The site on this DUF1896 family protein from Runella posed a mixed chemical problem. Its helices displayed aromatic and aliphatic side chains among acidic and polar ones, so a binder had to cover greasy surface while accommodating the charges beside it.

Target sequence: MQQDYFTIYLQSYLQSDFSDVLAKLTTEEIENLVSERVNQAASIFEQERLAGKDILQAQEVAIAELTNGLSFSTYSFLNNLLETEFLSDYQRLTASEKRQTFLIAICPLLENLVKKHEESDTGENQRLCYHLIISQLENLIQTHGV

The starting design, an 89-residue minibinder: DFVEKLLRLAEKAGKRAAEFLEEEAKKGKVNLEDIVKDFRKEFESELRKALSEGDDDPPSALSKFMSLKRVYQKRFMAKVFAALAEAER

Predicted structure:
């Protein structure tokens, strides 16, 4: 069933990129969030098909609705930064199954800097924020990341 | 090289995106390998283009990677779901 596919995808998407948000929610709250979005996406798919769009076009619109408002997260940014700038630490934390817990724990500590980085009005400010985030992440790895 | 690291992440994104639906794809007899190959090719091509057209320092390159990944993963999943829907006919 299409709703099952949407559910599986959304659950994976949240776990992969929004684990910090999931950590703040109860199981019931997560189930309601997923169910509400899946039902809305399924409805949009049907509306687009009735409007004459082919299956691929309708799926594109439905998936956009399914993931609406879930485009950026501090968790996702730090996860990618860890893999690109701190590859050996990324690999070690992944192998020890501590990467997700580490990232969830540090998100509140770096959230303001990451938002400032993403909101920077000049490349110079963006680079300064980036290097400050790197410096802080290096320190956090040394104190928390074993 | 930072660009090479991002290209490796693009390759992994294609594989990761397919893995959670592998069971359903087997049931529906959907060939995910072709869809993954096309996704990886498109994503890597667009990433290279975006990085060659702008500032390629790590802050800018990472932001471009994240933006493109978001677009292309959704496009990839739409193709997978469309193929699953066709197989259920």
């Amino acid at each position: 069933m299409q709703q099952d596919y949407f559910t599986i995808y959304l659950q994976s998407y949240l776990q992969s990129d929004f684990s910090d948000v999931l950590a703040k929610l109860t199981t019931e709250e997560i189930e309601n969030l997923v169910s509400e979005r899946v039902n809305q996406a399924a409805s949009i798919f049907e509306q687009e098909r009735l409007a004459g769009k082919d299956i691929l076009q309708a799926q594109e619109v439905a998936i956009a609705e399914l993931t609406n408002g879930l485009s950026f997260s501090t968790y996702s940014f730090l996860n990618n930064l860890l893999e690109t700038e701190f590859l050996s630490d990324y690999q070690r934390l992944t192998a020890s199954e501590k990467r997700q817990t580490f990232l969830i724990a540090i998100c509140p500590l770096l959230e303001n800097l990451v938002k400032k980085h993403e909101e920077s009005d000049t490349g110079e400010n963006q680079r300064l924020c980036y290097h400050l985030i790197i410096s802080q992440l290096e320190n956090l790895i040394q104190t928390h990341g074993v | 090289d930072f660009v090479e690291k991002l290209l490796r992440l693009a390759e992994k994104a294609g594989k990761r995106a397919a893995e959670f639906l592998e069971e359903e794809a087997k049931k529906g007899k959907v060939n995910l390998e072709d869809i993954v190959k096309d996704f990886r090719k498109e994503f890597e091509s667009e990433l290279r283009k975006a990085l060659s057209e702008g500032d390629d320092d790590p802050p800018s390159a990472l932001s471009k990677f994240m933006s493109l990944k978001r677009v292309y993963q959704k496009r990839f999943m739409a193709k997978v779901f469309a193929a699953l829907a066709e197989a259920e006919r």

The binder met the target through its first and third helices. All structures and outcomes here were computed, with the interface judged from models rather than measured. Each mutant was built on the best design so far, the working design, and compared with it.

## Mutant 1: F20P and A85F

F20P with A85F was predicted to be advantageous. Binder A85, near the end of helix 3, had only grazed target I55, whereas phenylalanine lay against both I55 and F45. In helix 1, proline gave up the contacts F20 had made with target I8, Y9 and S12, and binder F2 left target T84 and E85. The new hydrophobic packing plausibly outweighed these losses, though neither change was tested alone. Both were carried forward.

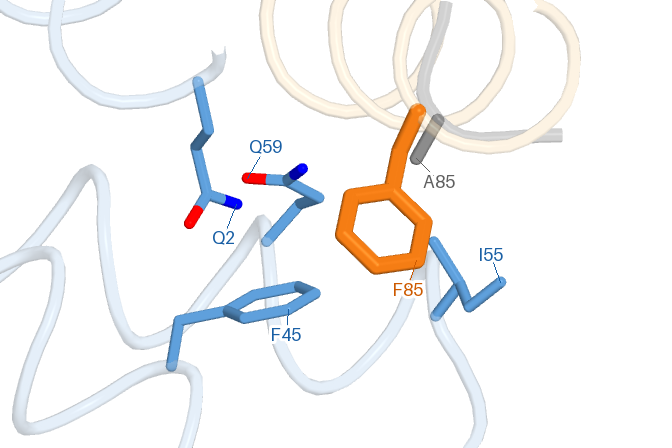
A85F near target F45 and I55, with the old side chain gray, the new one orange and target residues blue. Each close-up shows one of several predicted models, with close polar atoms joined by dashes; some don't hold up in repeat predictions, and the text doesn't count them.

## Mutant 2: R40H and M66S

Combining R40H with M66S gave a predicted loss. Binder M66 had spread across target F72, S76, F77 and N80, but serine offered only a hydrogen bond to N80. Histidine at binder position 40 lost the arginine's hydrogen bond to target S16. Either loss could have been responsible, and the pair was dropped.

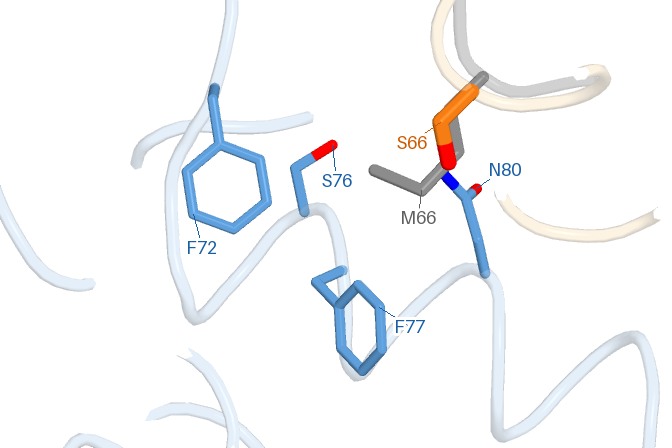
M66S with target F72, S76, F77 and N80.

## Mutant 3: L62F

L62F alone was predicted to stabilize the complex. The leucine in helix 3 had touched target F77, N80 and L81. Phenylalanine kept these neighbors and also reached T84 and Y130, suggesting that a broad ring filled this partly aromatic patch better. It joined the working design.

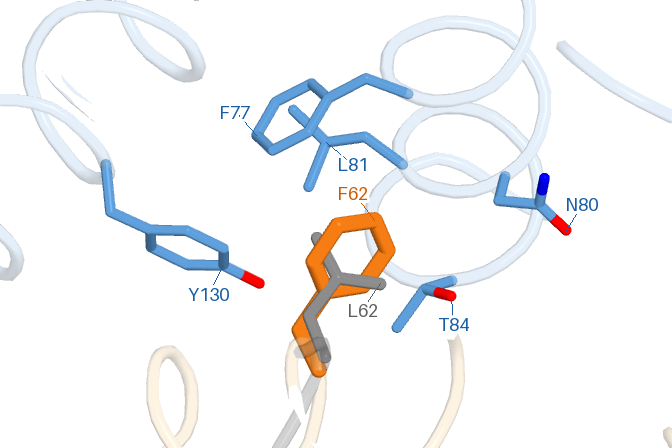
L62F among target F77, N80, L81, T84 and Y130.

## Mutant 4: M66R and A82S

The mutant carrying M66R and A82S underperformed in silico. Binder R66 reached target F72 and F77 and formed a salt bridge with E118, while S82 kept target L56 but lost I55. Hydrogen bonds to target S76 and Y9 also disappeared. Placing polar groups against hydrophobic surface may have cost more than the salt bridge returned. Neither change was kept.

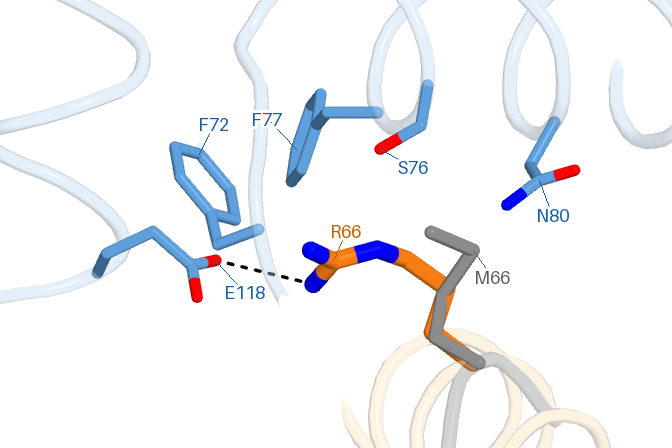
M66R with target F72, F77, N80 and E118.

## Mutant 5: P59L and A78D

P59L together with A78D was predicted to be severely damaging. Binder P59 had rested on target R127 and Y130, and A78 on Q59 and E60. The mutant could not be placed reliably, so its contacts were unknown. Aspartate beside target E60 was a plausible culprit, as was removing proline from the start of helix 3. Both were discarded.

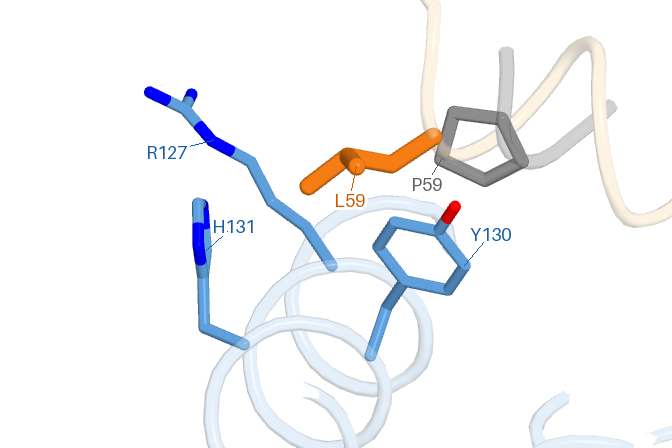
P59L near target R127, Y130 and H131.

## Mutant 6: E33R and A78E

A large predicted loss followed E33R and A78E. In helix 2, binder position 33 traded packing on target I8 for a hydrogen bond to Q11. Binder E78 still touched target Q59 but brought its negative charge close to E60. Repulsion would fit both acidic substitutions at position 78, although each came with a second change. The pair was rejected.

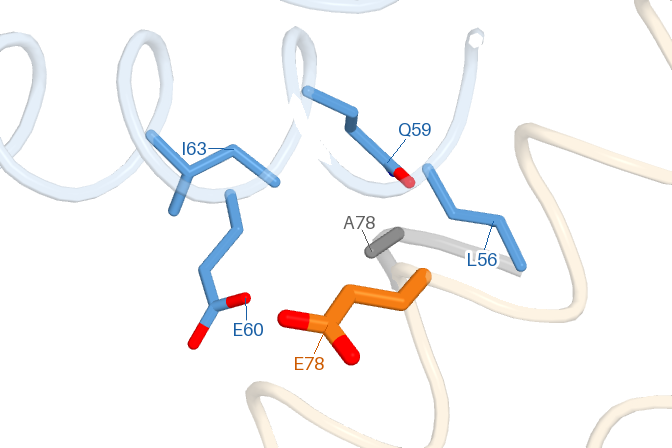
A78E with target L56, Q59, E60 and I63.

## Mutant 7: A13L and L21F

With A13L and L21F, both in helix 1, the mutant outperformed the working design in silico. Neither old residue had held a persistent contact. Binder L13 only brushed target N80, but F21 nestled against Y5, I8 and Y9, a surface well suited to an aromatic ring. Binder F2 also regained target T84 and E85, and L9 met N80, while binder L32 and V36 lost their contacts. Helix 1 appeared to have settled differently, and both changes were carried forward.

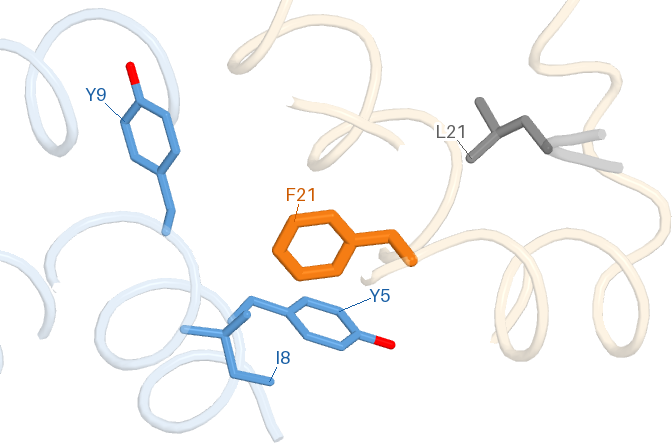
L21F with target Y5, I8 and Y9, the old binder overlaid on the new pose.

## Mutant 8: P58W and F62H

P58W and F62H were together predicted to destabilize the complex greatly. Tryptophan at binder position 58 added packing on target T84 and a hydrogen bond to Y130, which proline had merely skimmed. The smaller, more polar histidine at 62 lost target L81, and binder F2 came away from T84 and E85. Poorer hydrophobic burial or displacement of helix 1 could explain the result. Neither change was retained.

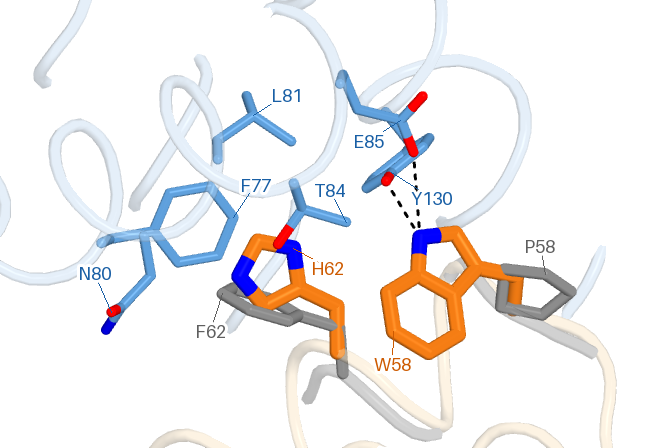
F62H and P58W with target F77, L81, T84 and Y130.

## Mutant 9: K74M

On its own, K74M was predicted to be very harmful. The lysine in helix 3 had laid its aliphatic stem on target I63 and hydrogen-bonded to T67. Methionine touched I63 and A64 but could not donate that bond, and binder F2 and L9 lost contacts farther away. The position seemed to need a polar tip as well as a greasy stem, and lysine stayed.

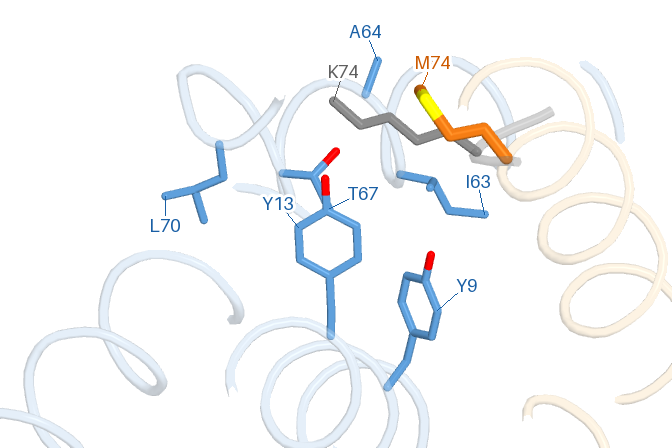
K74M near target I63, A64 and T67.

## Mutant 10: F21L and F62L

F21L and F62L, which restored the starting leucines, produced a predicted loss. Binder position 21 no longer reached target Y9, and position 62 lost N80 and Y130. This supported the value of large rings without separating their contributions. Both phenylalanines stayed.

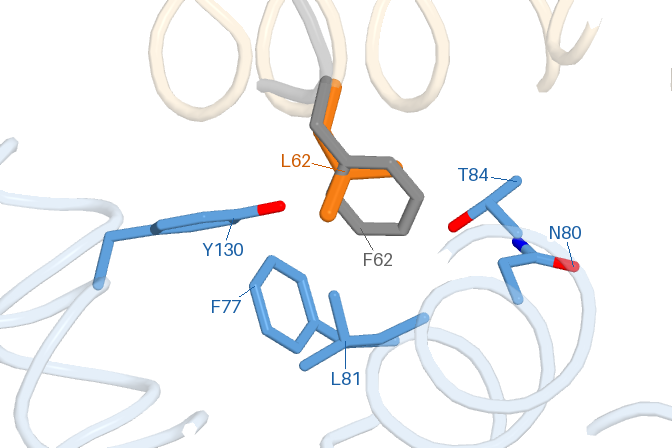
F62L with target F77, N80, L81, T84 and Y130.

## Mutant 11: F2I

F2I was predicted to be highly damaging. Binder F2 had lain on target T84 and E85, whereas isoleucine found no lasting partner. Binder L9 also lost its packing, and K12 its salt bridge to target E83. The ring may have helped seat this end of helix 1, although mutant 1 had improved despite losing the F2 contacts. The change was dropped.

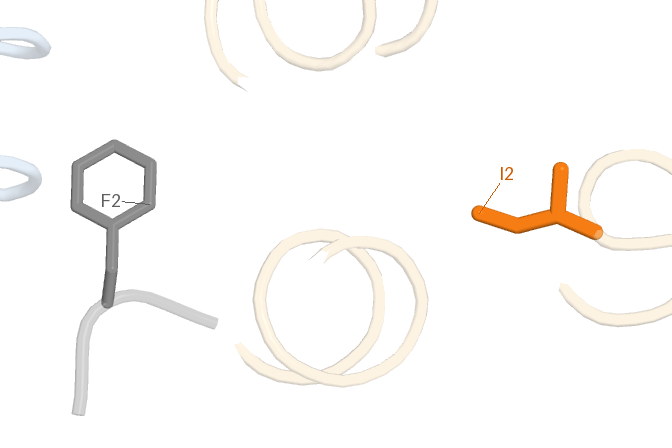
F2I, with the old binder overlaid on the new pose and no target residue near enough to draw.

## Mutant 12: S63E and K69R

The pairing of S63E and K69R underperformed badly in silico. Binder S63 had sat at the fringe of target H117, E118 and Q126, and glutamate there placed a like charge beside E118. Binder R69 preserved the lysine's salt bridge with target D17 but not its hydrogen bond to N80. Repulsion and the missing bond may both have contributed, and neither change was kept.

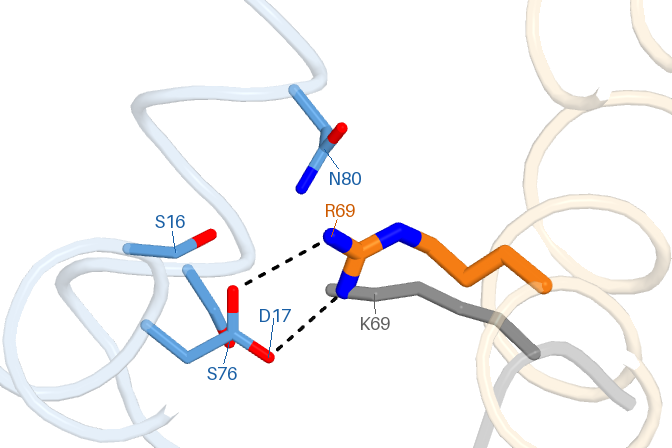
K69R with target S16, D17, S76 and N80.

## Mutant 13: S63R and E86I

S63R with E86I was predicted to be tolerated, with no clear gain. Binder R63 packed against target H117, E118 and Q126, hydrogen-bonding to Q126 and the backbone of E118 and S120. Binder I86 touched target I55 as glutamate had, while binder R75 lost its salt bridge to target E60. The contacts did not explain why the extra bonds brought so little. The working design stood.

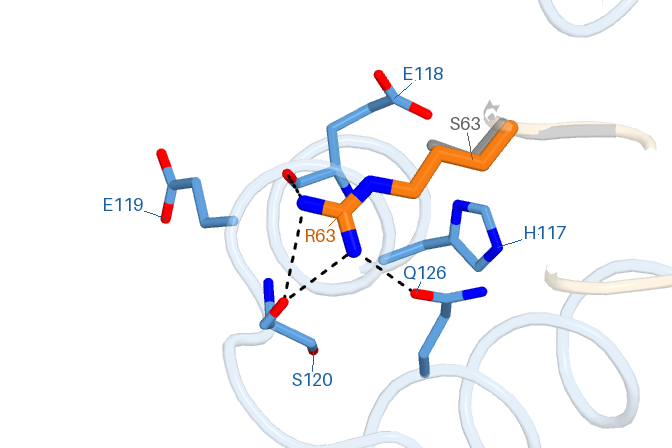
S63R with target H117, E118, S120 and Q126.

## Mutant 14: M77S

M77S was predicted to destabilize the complex. Serine in helix 3 still touched target Y9, but offered the ring much less nonpolar surface than methionine. Hydrogen bonds from binder K69 and K74 and the R75 salt bridge also vanished, suggesting that methionine helped position the helix. It was retained.

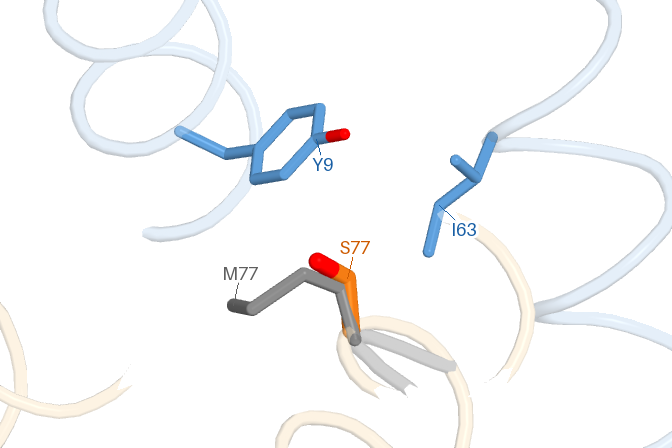
M77S beside target Y9 and I63.

## Mutant 15: F62W and R70W

Introducing F62W and R70W was predicted to be harmless but no improvement. Binder W62 had the same neighbors as phenylalanine. Binder W70 extended beyond the arginine's contacts with target S71 and F72 to Y13, D17, F18, S73 and S76. Meanwhile, binder K69 lost its hydrogen bond to target N80, perhaps offsetting the wider coverage. Neither tryptophan was adopted.

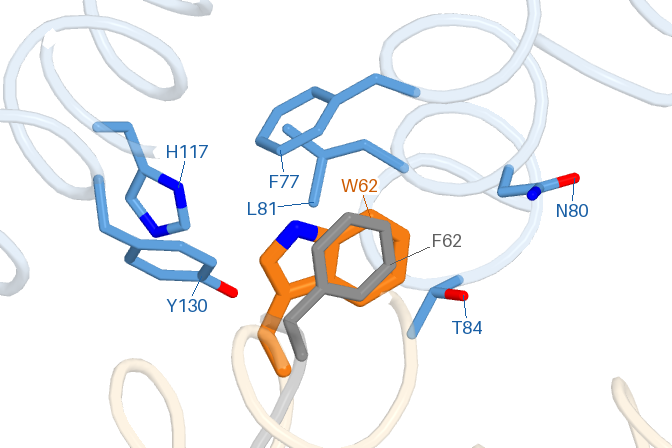
F62W among target F77, N80, L81 and Y130.

## Mutant 16: L84K

L84K was predicted to be harmful. Both side chains, near the end of helix 3, packed on target Y5, but lysine introduced a charge with no evident partner. The binder's K69 hydrogen bond and R75 salt bridge were lost as well. A fully nonpolar side chain probably suited the tyrosine better, and leucine remained.

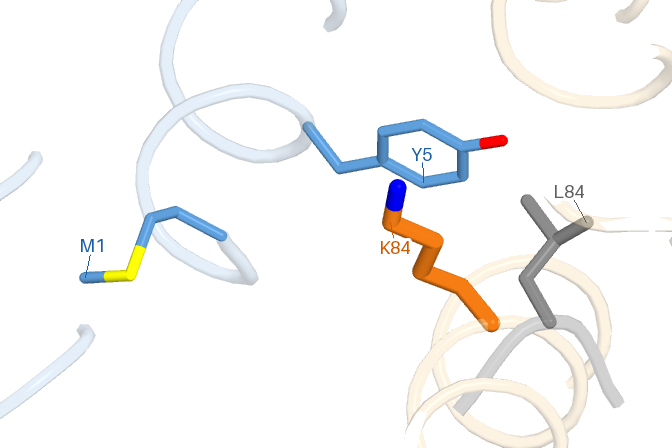
L84K near target M1 and Y5.

## What the predictions favored

The best design was mutant 7, carrying A13L, F20P, L21F, L62F and A85F. It far outperformed the starting design in silico, and its interface was modelled with confidence.

Its sequence: DFVEKLLRLAEKLGKRAAEPFEEEAKKGKVNLEDIVKDFRKEFESELRKALSEGDDDPPSAFSKFMSLKRVYQKRFMAKVFAALFEAER

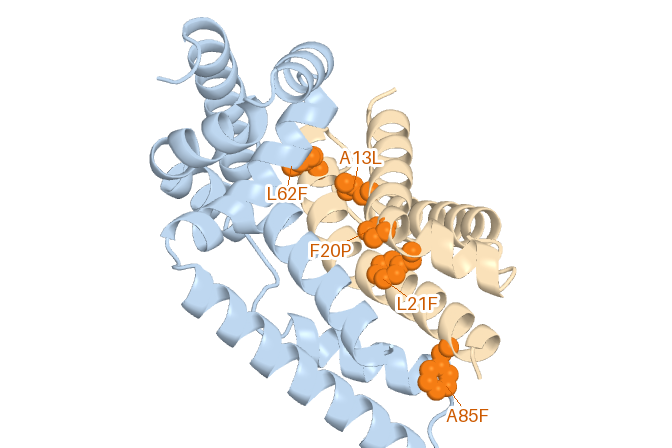
The final complex, with the target pale blue, the binder pale orange and side chains that differ from the start as orange spheres.

The predictions favored aromatic rings on the target's hydrophobic patches. Binder F62 against target F77, L81 and Y130 was the only improvement isolated by a single change. Binder F21 on target Y5, I8 and Y9, and F85 on target F45 and I55, each arrived in a favorable pair. Binder F81, never varied, lay centrally against target Y5, F6, Y9, Q59 and I63.

Around these, single changes supported keeping the binder's phenylalanine at 2, nonpolar methionine at 77, leucine at 84, and lysine at 74 for its hydrogen bond to target T67. The model also paired basic binder residues with target acids: K12 and R16 with E83, K69 with D17, and R75 with E60.

Paired changes argued more tentatively against acids at binder positions 78 and 63, beside target E60 and E118, and against polar replacements at 62 and 66. Extra contacts alone did not ensure a predicted gain. The models preferred well-fitted hydrophobic side chains that left the surrounding polar interactions largely intact.